Researcher: The target is an SGNH/GDSL hydrolase family protein from Enterobacterales, with this sequence: MIISLGTNDFVQYGSDEWLKYYSLVFQFIAEIQSENPLATIVWISPPHLKNPEHERYLIHTRHIIKHSAMLLNIHYLDINQPHILGTQWQSVIHNETVRTDDGIHITRKGGVRVIREVVKILNGQD

The starting nanobody is: QVQLVESGGGLVQAGGSLRLSCAASGFTIRGATLAWYRQAPGKEREWVAAINVLGDITRYADSVKGRFTISRDNAKNTVYLQMNSLKPEDTAVYYCNVFKVTSPYSSEDYWGQGTQVTVSA

Predicted structure:
Amino acid sequence: MIISLGTNDFVQYGSDEWLKYYSLVFQFIAEIQSENPLATIVWISPPHLKNPEHERYLIHTRHIIKHSAMLLNIHYLDINQPHILGTQWQSVIHNETVRTDDGIHITRKGGVRVIREVVKILNGQD
Amino acid sequence: QVQLVESGGGLVQAGGSLRLSCAASGFTIRGATLAWYRQAPGKEREWVAAINVLGDITRYADSVKGRFTISRDNAKNTVYLQMNSLKPEDTAVYYCNVFKVTSPYSSEDYWGQGTQVTVSA
Repeated sequence: MIISLGTNDFVQYGSDEWLKYYSLVFQFIAEIQSENPLATIVWISPPHLKNPEHERYLIHTRHIIKHSAMLLNIHYLDINQPHILGTQWQSVIHNETVRTDDGIHITRKGGVRVIREVVKILNGQD
Repeated sequence: QVQLVESGGGLVQAGGSLRLSCAASGFTIRGATLAWYRQAPGKEREWVAAINVLGDITRYADSVKGRFTISRDNAKNTVYLQMNSLKPEDTAVYYCNVFKVTSPYSSEDYWGQGTQVTVSA
């Protein structure tokens, strides 16, 4: 099972909404595991966004997701690595367009980079 | 100075109960995910239980389900592990773990020094 959520989760750090979000991430993983006890679960990190205000919120969103994944023993794939989508928002990597002009979505070629890494996890090679 | 201190361990006969406490100082557990781990001699540390940030969802390892209960008291800055129907297999050093997002850009993963639980036959 592949999870690609969190990219639009812009909650104020330390607010009541932030606490509810943090609780929801834990609950969501726990429910998936209860319903799918034999499934391999991979949570794909939110990609970097072009809008710096939205990107600032996602830094701690990624921390919450990563820690919840580790605590509940599911895979967390950080896609913001140099060989996948890069350590910062950029539309072109090694002559491939990996992000769309809207500053949010990834292209088909960007998606291929991500799926290649997911396949490594599912095959147990990482 | 940040510190986690476990207490409540000791020697107990099989079938008995213990309540472990983990008191935090130098930070608040409000807004943190809390867990207990244990390590038996010659074995790797294993996850035992976790409680989410709001305290409304708990998870347990299969080996302890129905016997152990994790809880939190934010006002006392303390996490608990109630251990009932103890078995010799529960013998281990028990560690509390606190994960807290400490700023928009950082998080901290805190561990206690552990408390010994010994369950005799």

Modeller: Every structure and binding outcome here is a computed prediction, and none is a measurement.

Researcher: Numbering sequentially along each chain, what does V53A in the binder's CDR2 do?

Modeller: It gives a predicted loss. Alanine removes valine's branches and some hydrophobic surface, but neither version has a reliable placement on the target, so contacts cannot explain the result. The starting design remains the parent sequence, the best so far, on which the next mutant is built.

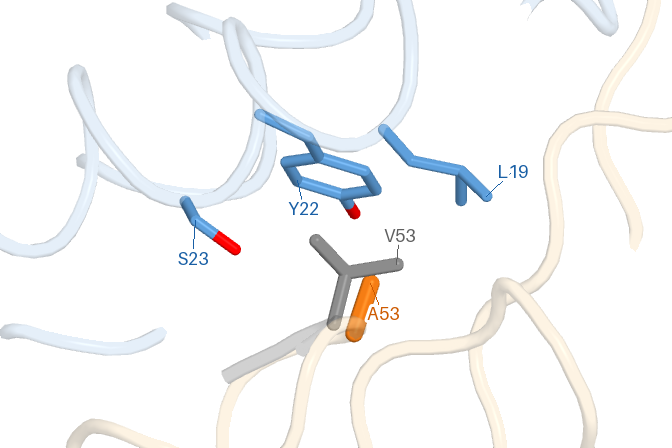
V53A is shown with the old side chain in gray, the new one in orange, and target residues L19, Y22 and S23 in blue. Each close-up shows one of several predicted models, with close polar atoms joined by dashes; only those that persist from model to model count as bonds in the text.

Researcher: What about F99L with S103G, both in CDR3?

Modeller: The pair underperforms in silico and is dropped. It removes an aromatic ring and loosens the backbone. The binding geometry is still uncertain, and this mutant cannot separate the two effects.

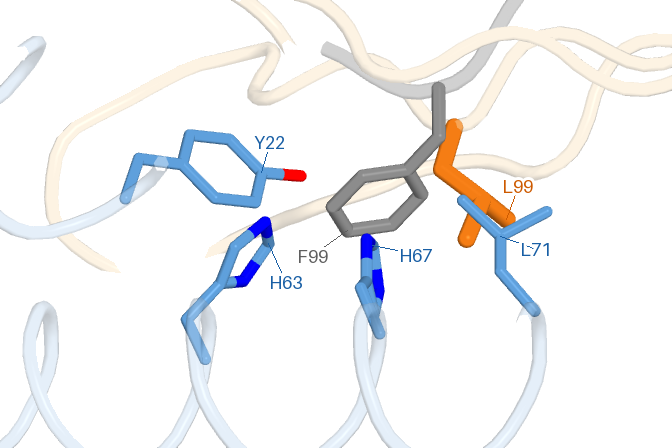
F99L is shown with target residues Y22, H63, H67 and L71.

Researcher: How does L54F in CDR2 fare?

Modeller: A predicted loss, so leucine stays. Phenylalanine is bulkier and more rigid, but without a dependable model of the complex the cause is unclear.

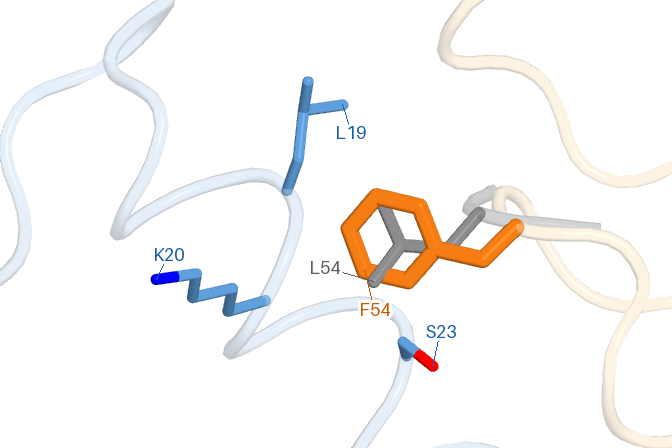
L54F appears with target residues L19, K20 and S23.

Researcher: And G31N in CDR1?

Modeller: The prediction is about unchanged, and glycine stays. Adding a polar side chain and restricting the backbone does not settle the binder on the target.

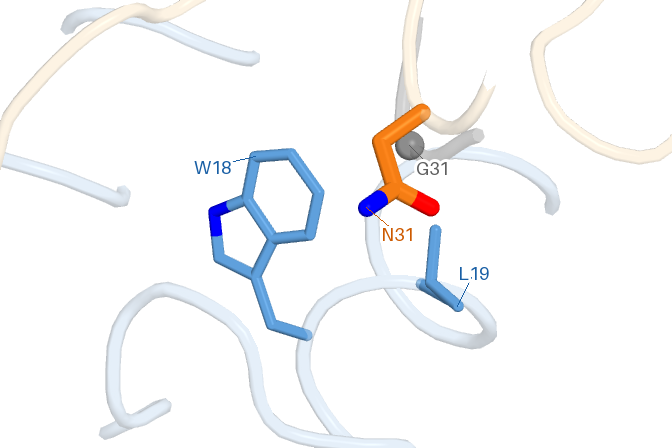
G31N is drawn with target residues W18 and L19.

Researcher: What happens with Y105S in CDR3?

Modeller: It comes out level with the parent sequence and is not kept. Losing the large ring has no apparent cost, though that says little while neither version docks convincingly.

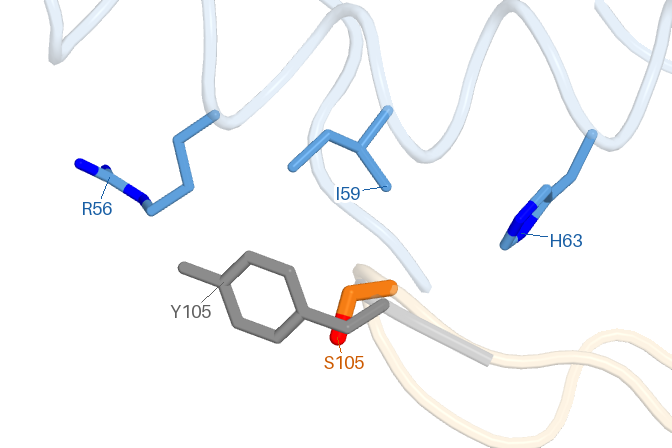
Y105S is shown with target residues R56, I59 and H63.

Researcher: What does F99L do alone?

Modeller: It underperforms in silico, so phenylalanine stays. This replacement is therefore unfavorable even without S103G. That suggests position 99 prefers an aromatic ring, although there are no trustworthy contacts to show why.

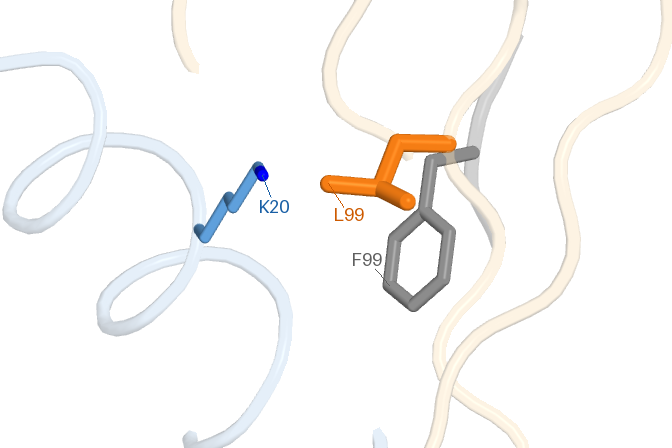
F99L is shown with target residue K20, with the old binder overlaid on the new pose.

Researcher: What about V101I in CDR3?

Modeller: It brings a predicted gain and enters the parent sequence. The binder now has a well-defined placement, in which its I101 makes a backbone hydrogen bond to target Y13 and rests against target Y13, W18, Y22, H63 and I64. Isoleucine is just one carbon larger than valine, and that reach plausibly fills this largely aromatic patch better.

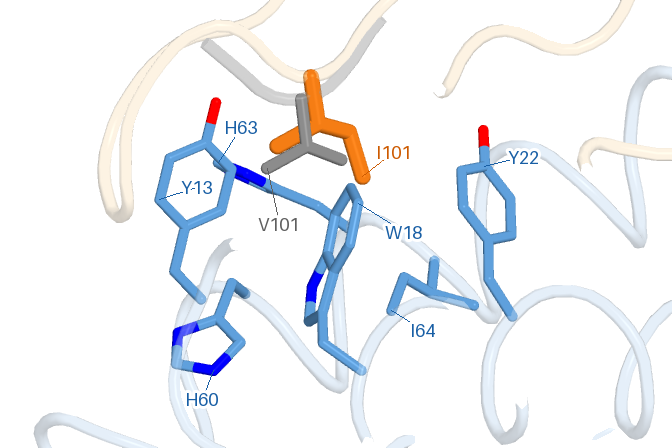
V101I appears among target residues Y13, W18, Y22, H60, H63 and I64.

Researcher: And T102G, next along the loop?

Modeller: The result is a predicted loss, so threonine stays. Binder T102 makes a backbone hydrogen bond to target Y13, whereas with glycine the whole placement becomes uncertain again. Threonine may help hold the loop in a shape that flexible glycine cannot maintain.

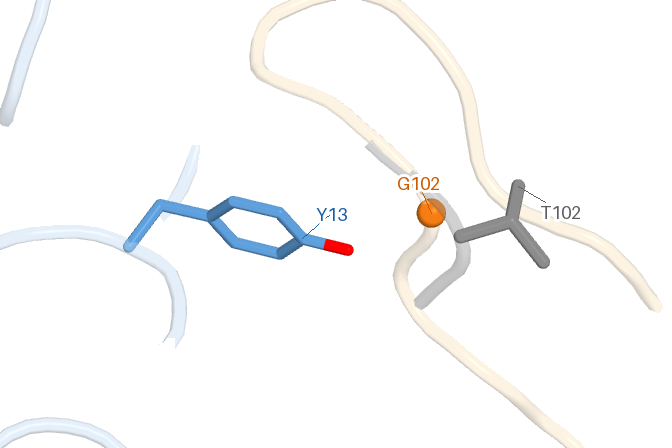
T102G is drawn with target residue Y13.

Researcher: How does F99Y in CDR3 compare?

Modeller: It outperforms the parent sequence in silico by a wide margin and is carried forward. Both rings lie against target H67, but tyrosine adds a hydrogen bond to target H63. Its hydroxyl likely supplies a polar partner for one histidine while the ring keeps its contact with the other. Elsewhere, binder P104 gains contact with target H60, and binder D56 loses its hydrogen bond to target S23.

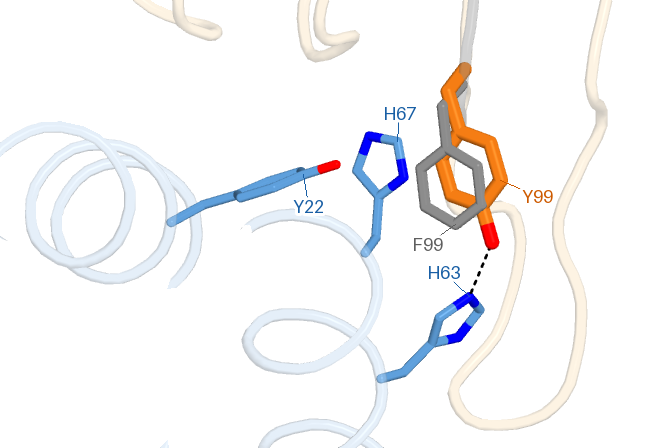
F99Y is shown with target residues Y22, H63 and H67.

Researcher: What follows from T33M in CDR1?

Modeller: A large predicted loss, and threonine stays. Binder T33 sits against target Y22 and L71 and hydrogen-bonds to target H67. Methionine extends the packing to target F26 and H67 but gives up that bond. The bond from binder Y99 to target H63 also goes, as does the contact of binder P104 with target H60. The longer side chain seems to disturb a polar arrangement worth more than the added packing.

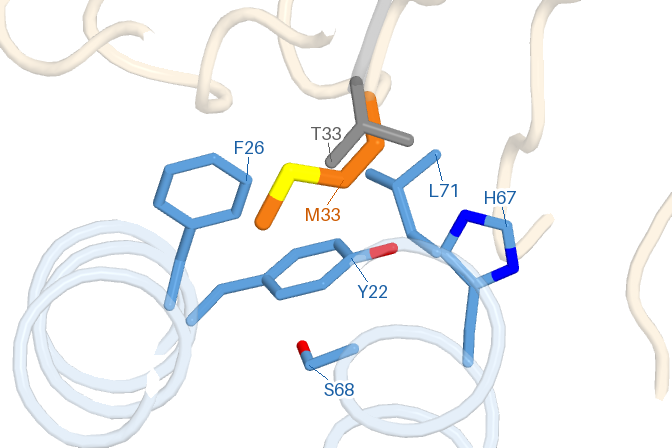
T33M appears with target residues Y22, F26, H67, S68 and L71.

Researcher: What about S103N and S106G together in CDR3?

Modeller: They make no appreciable difference to the prediction and are not kept. Before and after, binder position 103 only grazes target Y13 and H63, and position 106 only grazes target H63. Such marginal contact probably leaves little to gain or lose.

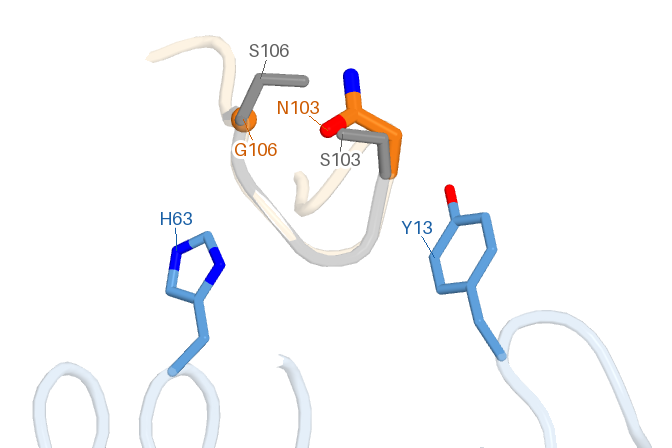
S103N and S106G are drawn with target residues Y13 and H63.

Researcher: And A35L in CDR1 with I57Y in CDR2?

Modeller: That mutant roughly ties in silico, so the parent sequence stands. Leucine firms up a faint contact with target L71. Tyrosine keeps isoleucine's contacts with target F26 and Q27, reaches target A30 and E31, and hydrogen-bonds to E31.

The surroundings shift too. Binder L54 meets target K20, and binder D56 bonds to target S23. Binder T33 trades its packing against target Y22 and its bond to target H67 for a bond to Y22, while binder A50 loses target L71. These changes may cancel, so a broader footprint need not improve a design.

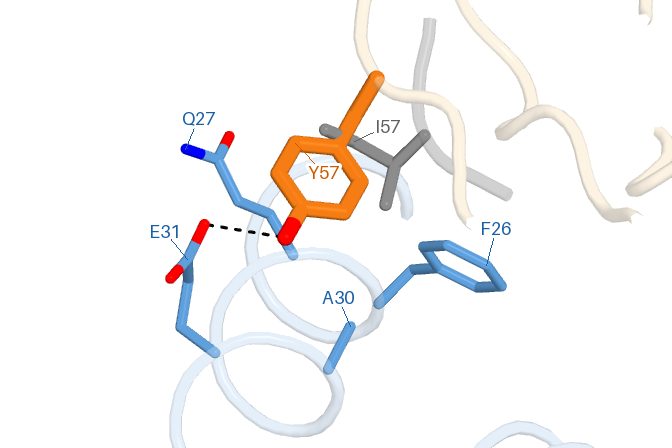
I57Y is shown with target residues F26, Q27, A30 and E31.

Researcher: How does I57T in CDR2 do alongside I101V in CDR3?

Modeller: The combination underperforms in silico and is set aside. Threonine preserves the contacts with target F26 and Q27. Valine keeps the backbone bond to target Y13 and the packing against target Y13, W18 and Y22, but no longer reaches H63 or I64. Among other shifts, binder T33 moves its hydrogen bond from target H67 to Y22, and binder P104 loses target H60. The earlier V101I result makes the shorter valine the likelier cause, though I57T may contribute.

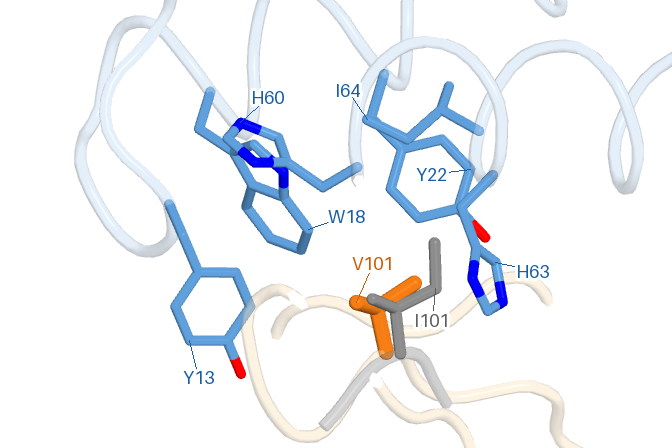
I101V appears among target residues Y13, W18, Y22, H60, H63 and I64.

Researcher: What about A32S in CDR1 with T102P in CDR3?

Modeller: The predicted loss is large, and neither is kept. Binder position 32 has no consistent target contact in either form, and proline retains the backbone bond to target Y13. However, binder Y99 loses its hydrogen bond to target H63, and binder T33 switches its bond from target H67 to Y22. Proline may reshape CDR3, or serine may disturb the neighboring T33, but the pair does not tell us which.

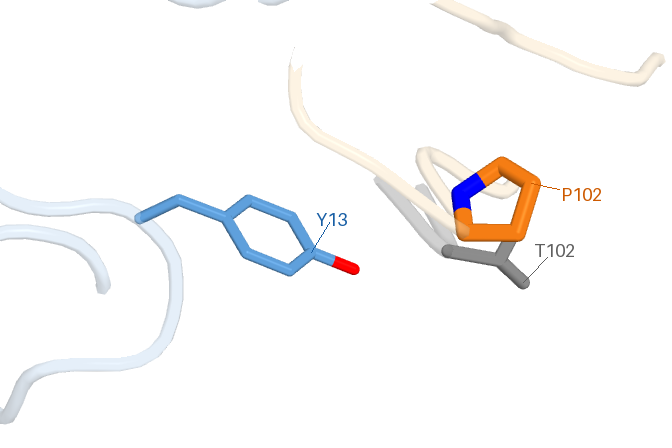
T102P is drawn with target residue Y13.

Researcher: And N52V in CDR2 with P104Q in CDR3?

Modeller: This mutant falls far below the parent sequence in silico and is dropped. Binder N52 hydrogen-bonds to target S23 and lies against F26, while binder P104 contacts target Y13 and H60 and makes a backbone bond to H63. After the replacements, no reliable placement remains. Valine lacks a polar side chain and glutamine lacks proline's rigidity, so either or both could be responsible.

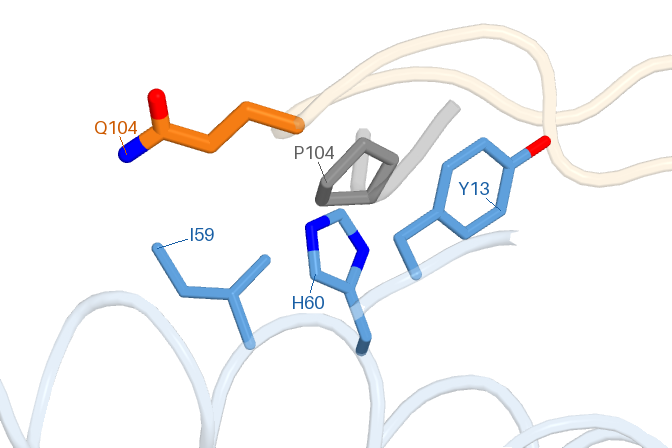
P104Q is shown with target residues Y13, I59 and H60.

Researcher: What does T102G do now that the parent sequence carries Y99?

Modeller: It is again a predicted loss, and threonine stays. The complex remains defined this time, but glycine loses the backbone bond to target Y13 and only brushes Y13 and H60. Binder I101 and P104 also stop packing against target Y13, although binder D56 regains its bond to target S23. This fits the idea that threonine supports the shape of the surrounding loop.

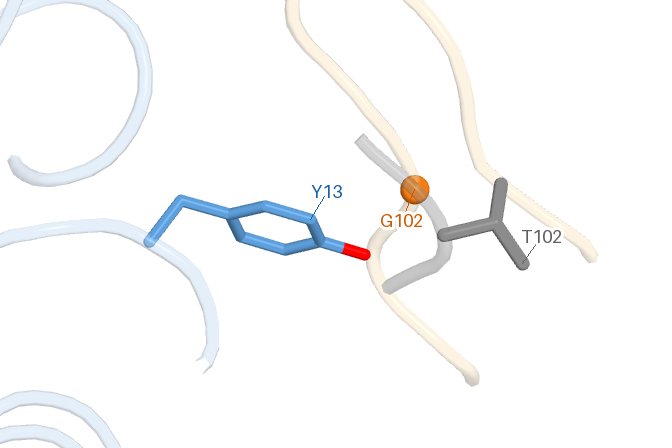
T102G appears with target residue Y13.

Researcher: What about S103N by itself?

Modeller: It is essentially neutral in silico, so serine stays. A glancing contact with target Y13 and H63 gives way to a backbone hydrogen bond to Y13. That bond brings no evident benefit, and the contacts do not reveal why.

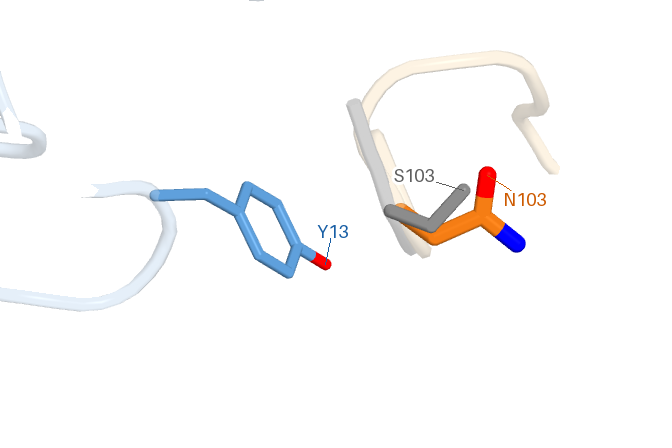
S103N is drawn with target residue Y13.

Researcher: How do N52S and I57S fare together in CDR2?

Modeller: They yield a predicted gain, and both are kept. Binder S52 retains asparagine's hydrogen bond to target S23 and its contact with F26, and now also nestles against S23. Binder S57 still meets target F26 and Q27. Nearby, binder L54 gains contact with target K20 and a backbone bond to target S23, and binder D56 bonds to S23 as well. Smaller side chains may let CDR2 sit closer to this helix, but neither replacement can be credited alone.

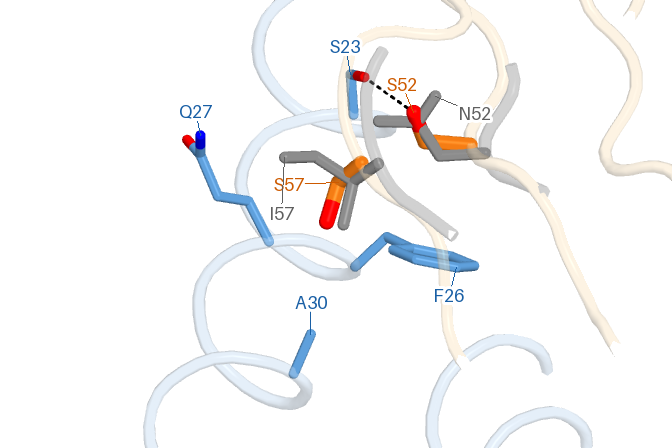
I57S and N52S are shown with target residues S23, F26, Q27 and A30.

Researcher: Which design is best overall?

Modeller: The one carrying N52S, I57S, F99Y and V101I. It far outperforms the starting design in silico, and its interface is predicted with confidence. Its sequence is: QVQLVESGGGLVQAGGSLRLSCAASGFTIRGATLAWYRQAPGKEREWVAAISVLGDSTRYADSVKGRFTISRDNAKNTVYLQMNSLKPEDTAVYYCNVYKITSPYSSEDYWGQGTQVTVSA

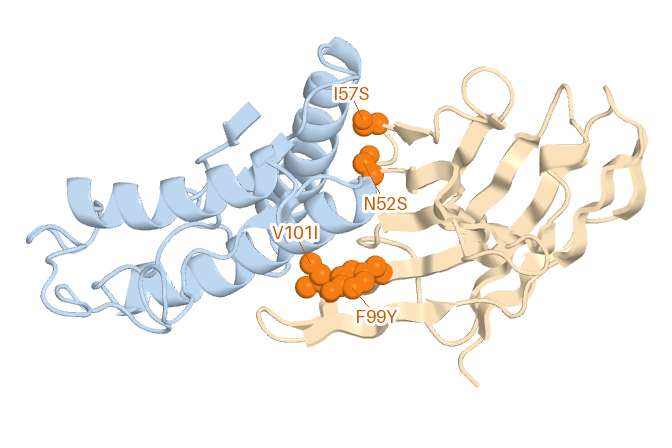
The whole final complex is shown with the target in pale blue, the binder in pale orange, and side chains that differ from the start as orange spheres.

Researcher: What does this target want from a binder?

Modeller: The predictions favor close packing combined with specific hydrogen bonds on a mostly helical surface. In CDR3, they favor isoleucine at 101, long enough to span target Y13, W18, Y22, H63 and I64, and tyrosine at 99, with its ring on target H67 and a hydrogen bond to H63. Binder T102 and P104 appear to hold that loop against target Y13. In CDR1, small, polar threonine at 33 suits target H67.

In CDR2, the favored pair is serine at both 52 and 57, facing target S23, F26 and Q27. Binder V53 and L54 supply hydrophobic contact around target L19. Binder A50 and R59 also meet target F26, and R59 hydrogen-bonds to target Q33, though neither position is varied here.

The predictions disfavor methionine at 33, leucine at 99 and glycine at 102, and, on the less certain starting design, alanine at 53 and phenylalanine at 54. They also weigh heavily against the pairs A32S with T102P and N52V with P104Q. Overall, they favor preserving the hydrogen bonds to target H63 and H67 over adding bulk for extra contact.